Student: The target is an EthD family reductase from Cyclobacteriaceae: MKKGMIKLSVLYPNVDDATFNMDYYCDHHLPLVRSLLGDHCKGVEVEKGLAGLPPPDTPAPYIVCGHLFFDSMADLHVSVNANLEQMVGDIPNFTNVQPVVQIAEVVM

The starting nanobody is: QVQLQESGGGLVQAGGSLRLSCTVSGRLYNFSTMGWFRQAAGKGREFVAAMGWATGTTYHTDSVKGRFTISKDSAKNTMYLQMNSLKPEDTAVYYCAHALFALYPDLEEDYINWGQGTQVTVSS

How does it sit?

Tutor: Binder CDR3 lies against a helical surface, with F101 among target L8, L76, V80, L84 and I103, while CDR1 reaches target V88, Q98, P99 and V101. Numbering runs sequentially along each chain, without an antibody scheme. All structures and shifts in binding here are predictions, not measurements.

Student: What happens in the first trial, L28N/F31M/L100P/F101I?

Tutor: Predicted binding is much weaker, with no reliable placement. The binder gives up rings against target P99 and V101 and the patch around L8, and proline may distort CDR3, but these effects cannot be separated.

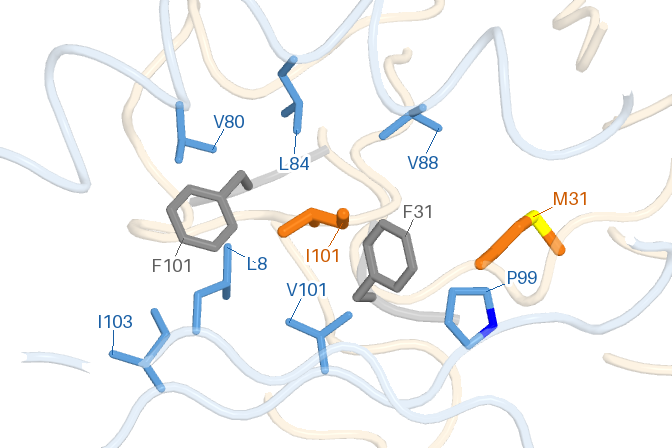
F101I and F31M near target L8, L84 and P99, with old side chains gray, new ones orange and target residues blue. In every panel, a dashed line is a polar contact in that particular model; the text counts only contacts that most of the models share.

Student: And R27H/Y29M/L100I/F101L?

Tutor: It scores far below the start, and its position is uncertain. Binder Y29 and L100 originally meet target V88, and F101 lies nearby. The replacements there remain hydrophobic, suggesting that hydrophobicity alone is insufficient.

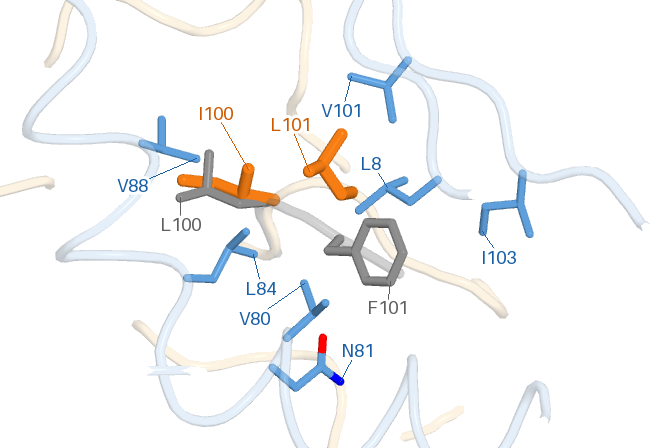
F101L and L100I, overlaid on the earlier pose, near target V80, L84 and V88.

Student: What about Y29M/N30D/F31L/L103N?

Tutor: This is much less likely to bind, by the model, and has no dependable pose. CDR1 loses both its rings, and a polar amide replaces the leucine against target M73 and H77. Either could cost packing.

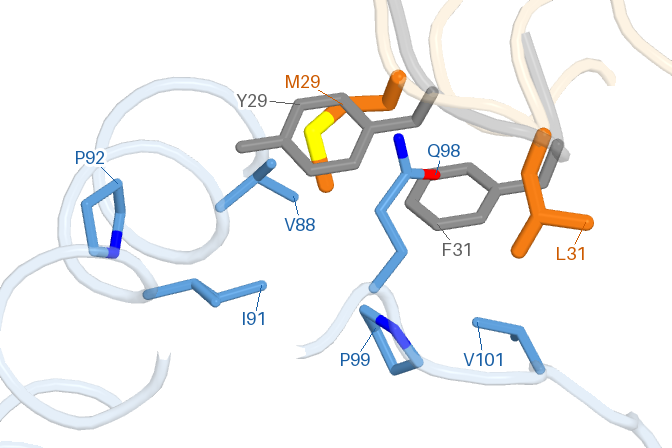
F31L and Y29M, overlaid on the earlier pose, near target V88, Q98 and P99.

Student: Does D110Y alone matter?

Tutor: Predicted binding is weaker. The binder's aspartate hydrogen-bonds to target H77 and N81, an arrangement that bulky, neutral tyrosine probably cannot reproduce. The variant's own contacts are unresolved.

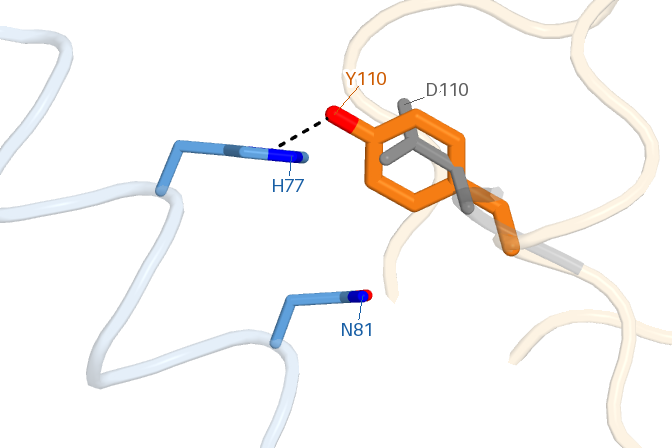
D110Y beside target H77 and N81.

Student: How does L28P/L100M/L103G/N113R fare?

Tutor: It falls far below the start, without a clear binding mode. Glycine removes the side chain touching target M73 and H77, and arginine replaces a hydrogen-bond partner of target E85. Any added charge attraction seems unable to compensate.

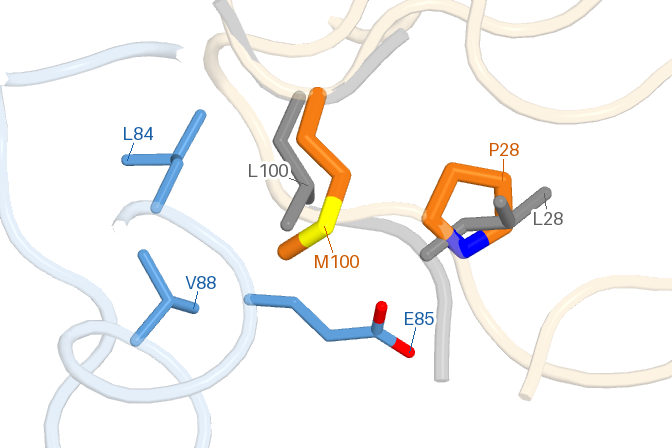
L100M and L28P, with target L84, E85 and V88.

Student: What does N30L/A54G do?

Tutor: It scores about level with the start and is not kept. Binder position 30 hydrogen-bonds to target Q98 through its backbone, so leucine retains that bond while adding packing. Position 54 makes no lasting contact either way. Binder Y29 gains contact with target I91 and a hydrogen bond to the V88 backbone, yet these extras bring no evident benefit.

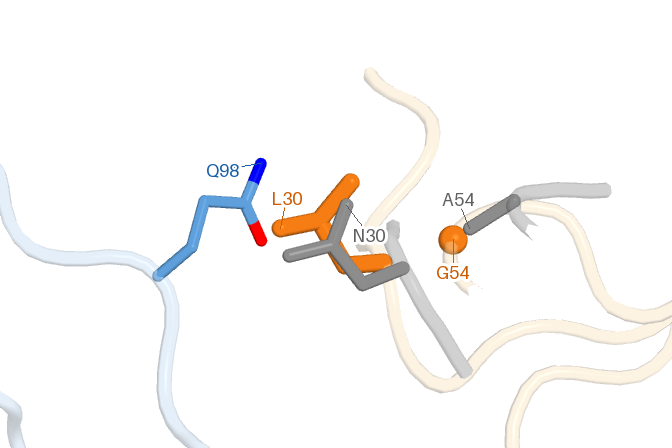
N30L and A54G, with target Q98.

Student: And L28Q/F101Q?

Tutor: Predicted binding is far weaker, and no convincing complex forms. Binder L28 only grazes target Q98, so the likelier cause is putting polar glutamine into the hydrophobic patch that F101 occupies.

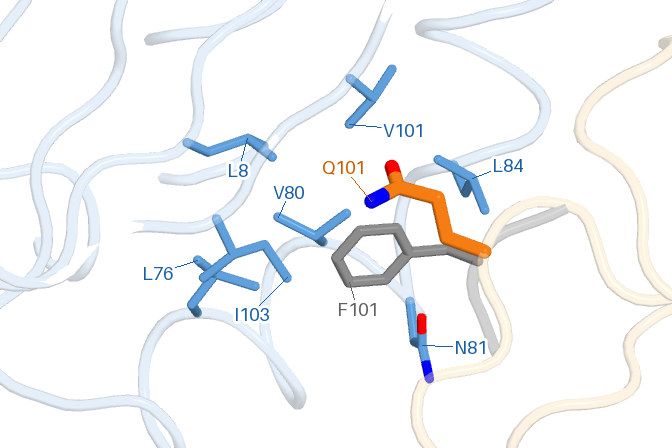
F101Q, overlaid on the earlier pose, near target L8, L76, V80 and L84.

Student: What comes of L28I/L100R/E109L/N113F?

Tutor: The model makes it much less likely to bind and cannot place it securely. A charge replaces the leucine against target L84 and V88, and phenylalanine cannot supply the side-chain hydrogen bond to target E85. Both are plausible costs.

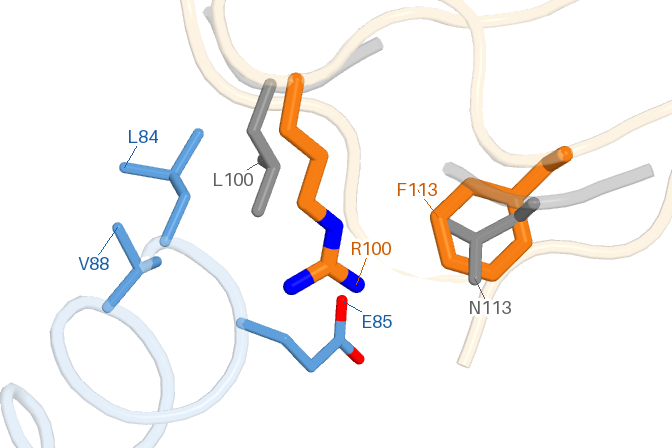
L100R and N113F near target L84, E85 and V88.

Student: How about N30S/F31Y/L103Q/N113Y?

Tutor: It scores far below the start. Polar groups arrive where binder F31 meets target P99 and V101 and where binder L103 meets target M73. Burying them may be costly, though there is no trustworthy pose to check.

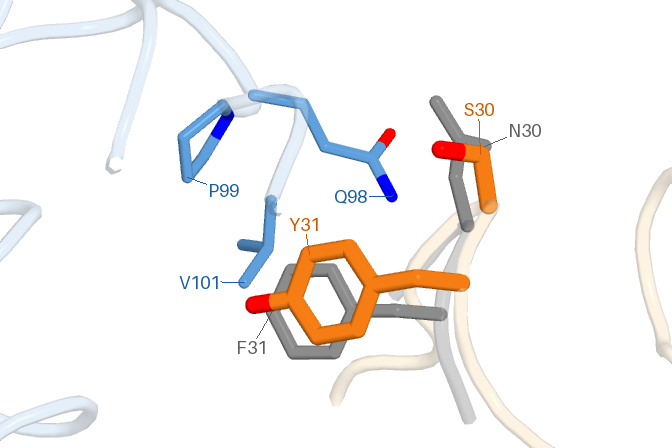
F31Y and N30S near target Q98, P99 and V101.

Student: And F101L/L103I/E109Y/N113H?

Tutor: Predicted binding is stronger, making this the best design so far. Binder L101 keeps only target V80 and L84 from the ring's contacts, but binder I103 reaches the target's own I103 as well as M73 and H77. Binder Y109 rests against target H77 and N81, where glutamate hardly reached N81. Binder H113 preserves the bond to target E85, and binder Y104 now meets H77.

Broader packing may offset the smaller residue at 101, but no single change can claim the gain. Notice that F101L also appears in an earlier losing combination. All four changes carry forward.

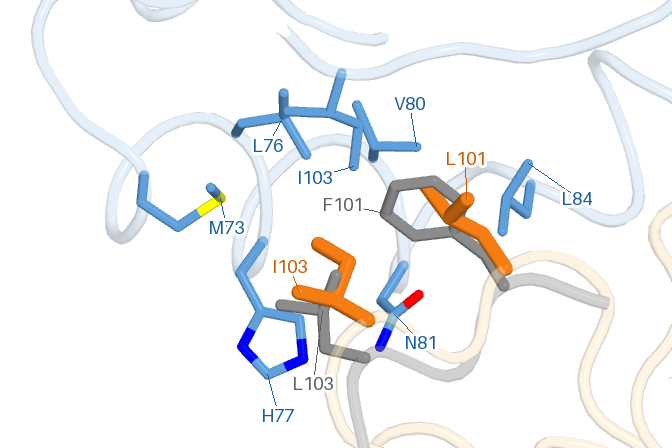
F101L and L103I near target M73, H77, V80, L84 and I103.

Student: From that design, what does Y29A do?

Tutor: It scores far below the best design so far. Alanine loses the ring's contacts with target V88 and Q98, and binder L101, Y104 and Y109 lose contacts too. This CDR1 tyrosine seems to steady the whole interface.

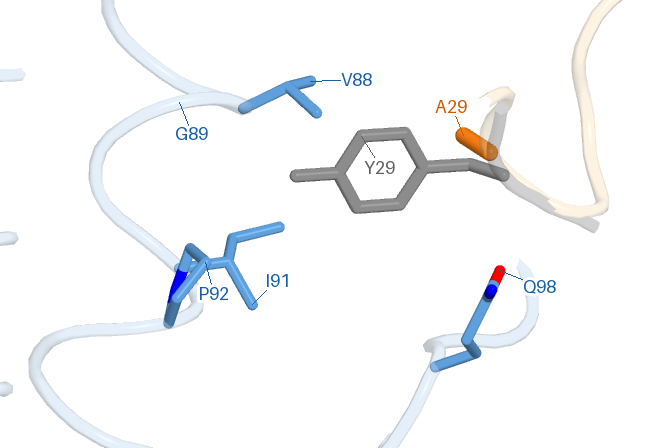
Y29A near target V88, I91 and Q98.

Student: What about L100W/I112L?

Tutor: This is more likely to bind, by the model, and both changes stay. Tryptophan still covers target L84 and V88 and adds a hydrogen bond to E85, while binder L112 only brushes E85, against which isoleucine packed. Binder Y29 gains target I91 and P99, and binder L28 gains a backbone bond to target Q98. A large ring with a hydrogen-bond donor plausibly suits a greasy patch beside an acid, though its effect is not isolated.

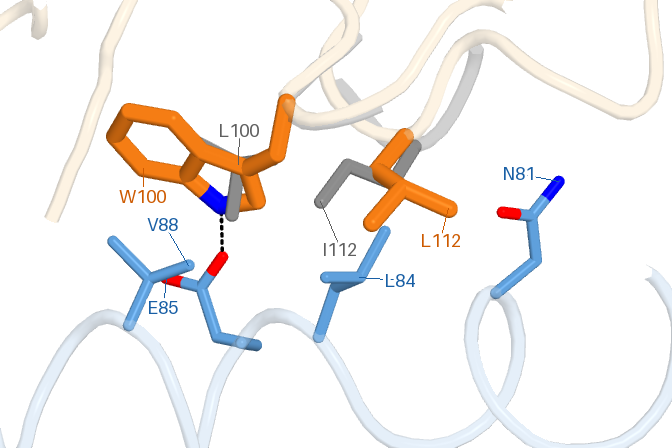
L100W and I112L near target N81, L84, E85 and V88.

Student: And F31L/Y104I?

Tutor: Predicted binding becomes much weaker, with no settled pose. Aliphatic side chains replace the rings against target P99, V101 and H77, perhaps covering those surfaces less well.

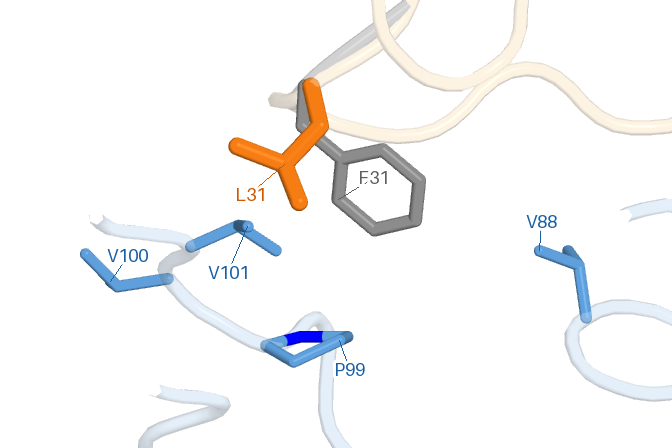
F31L, overlaid on the earlier pose, near target V88, P99 and V101.

Student: How does L28F do?

Tutor: It scores above the best design so far and is kept. Phenylalanine merely skims target Q98, losing the backbone bond, and binder I103 leaves target I103. Meanwhile, binder R27 settles against target G89 and P92. A shift in CDR1 may help, but the new ring's own contacts do not explain the gain.

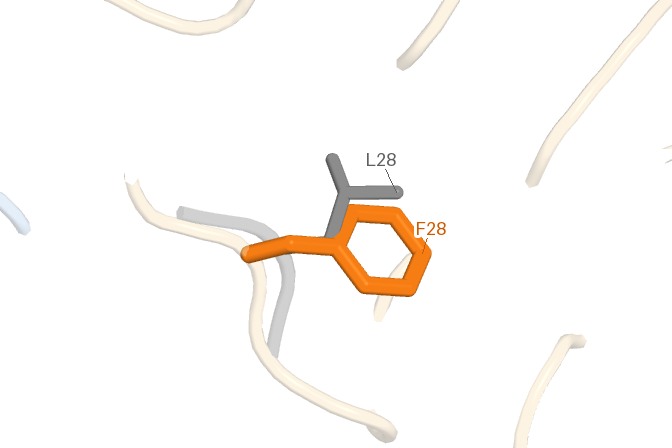
L28F, with no target residue close enough to draw.

Student: What happens with R27T/Y29R/Y109R/D110Y?

Tutor: Binding is far less likely, by the model, and the placement is unreliable. The changes replace residues touching target G89, I91 and P92 on one side and H77 and N81 on the other, so both regions may suffer.

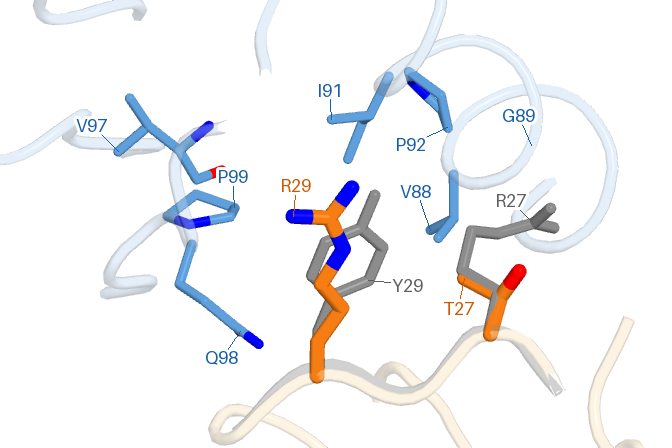
Y29R and R27T, overlaid on the earlier pose, near target G89, I91, P92 and Q98.

Student: And Y104L by itself?

Tutor: It scores far below the best design so far. Leucine loses the tyrosine's contact with target H77, and binder R27 slips off target G89. Together with the variant containing Y104I, this suggests that the histidine favors a ring over an aliphatic neighbor here.

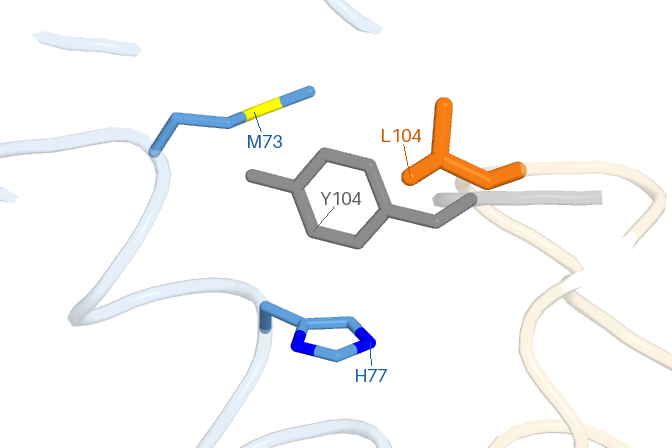
Y104L near target M73 and H77.

Student: What about Y29W/Y109D?

Tutor: Predicted binding is much weaker, and the new contacts cannot be assigned. Tryptophan may fit poorly where binder Y29 meets target V88, I91, Q98 and P99, while aspartate removes the ring against target H77 and N81. Either could be responsible.

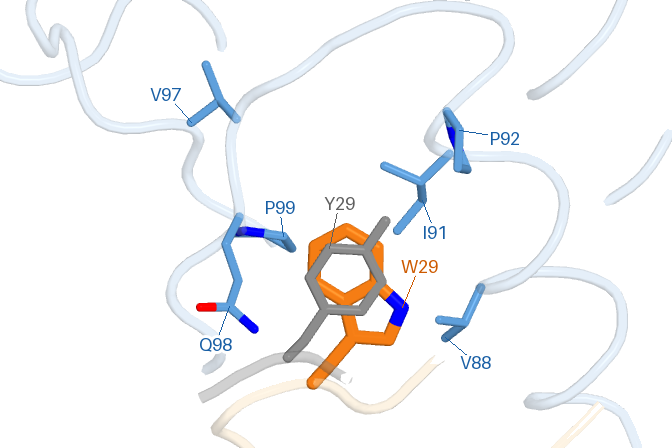
Y29W near target V88, I91, Q98 and P99.

Student: How does W100P/Y109Q fare?

Tutor: It is much less likely to bind, by the model. Proline keeps target L84 but loses V88 and the bond to E85. Glutamine scarcely reaches target N81, giving up the tyrosine's packing and backbone bond. Binder D110 gains a hydrogen bond to N81, apparently too little to compensate.

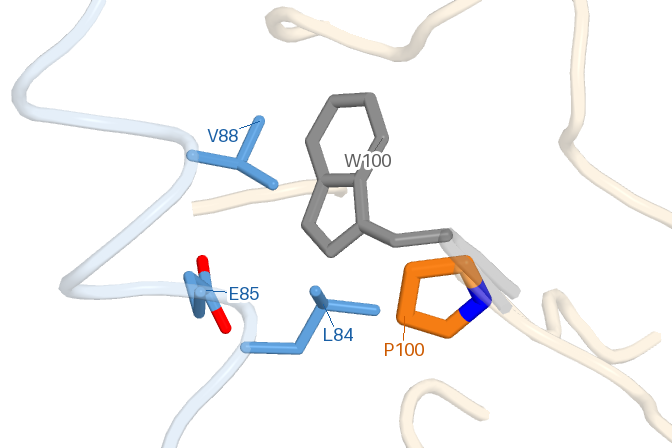
W100P near target L84, E85 and V88.

Student: And Y29R/D110Y?

Tutor: It scores far below the best design so far, without a credible pose. Arginine brings charge to the largely nonpolar site around target V88 and I91, and tyrosine replaces the aspartate bonded to target H77. The earlier single changes at these positions suggest that both contribute.

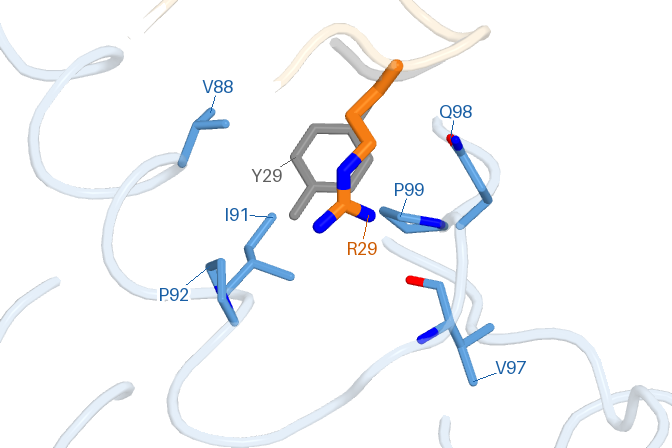
Y29R, overlaid on the earlier pose, near target V88, I91, Q98 and P99.

Student: Which design is best overall?

Tutor: The one carrying L28F/L100W/F101L/L103I/E109Y/I112L/N113H. Its predicted binding is far stronger than the start's, and its interface is confidently modelled.

Its sequence is: QVQLQESGGGLVQAGGSLRLSCTVSGRFYNFSTMGWFRQAAGKGREFVAAMGWATGTTYHTDSVKGRFTISKDSAKNTMYLQMNSLKPEDTAVYYCAHAWLAIYPDLEYDYLHWGQGTQVTVSS

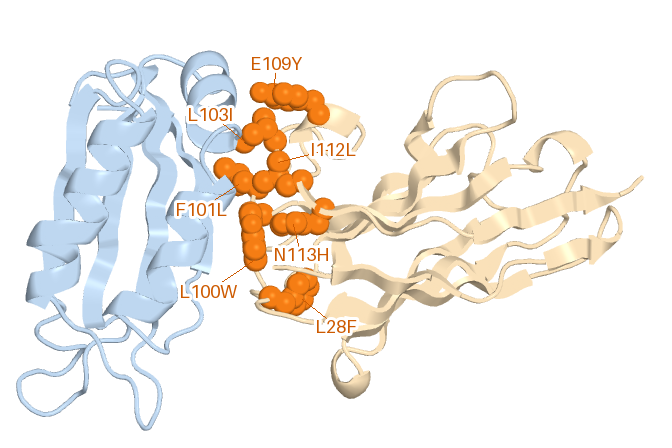
The final complex, with the target pale blue, the binder pale orange and side chains that differ from the start as orange spheres.

Student: So what does this target want from a binder?

Tutor: The predictions favor broad hydrophobic and aromatic packing, supported by hydrogen bonds. In CDR1, they favor Y29 against target V88, I91, Q98 and P99, and F31 against P99 and V101. Binder F28 seems to help indirectly.

In CDR3, they favor W100 over target L84, E85 and V88, and nonpolar side chains at binder 101 and 103, facing target L8, L84, M73 and L76. Around target H77, they favor binder Y104, Y109 and D110, while binder 113 supplies a hydrogen-bond partner, such as histidine, for target E85.

Single changes support binder F28, Y29, Y104 and D110 most directly; the rest is inferred from combinations. The predictions argue against stripping away the binder's rings at 29, 31, 104 or 109, putting proline or charge at 100, making 101 or 103 polar, or replacing the small acid at 110 with tyrosine.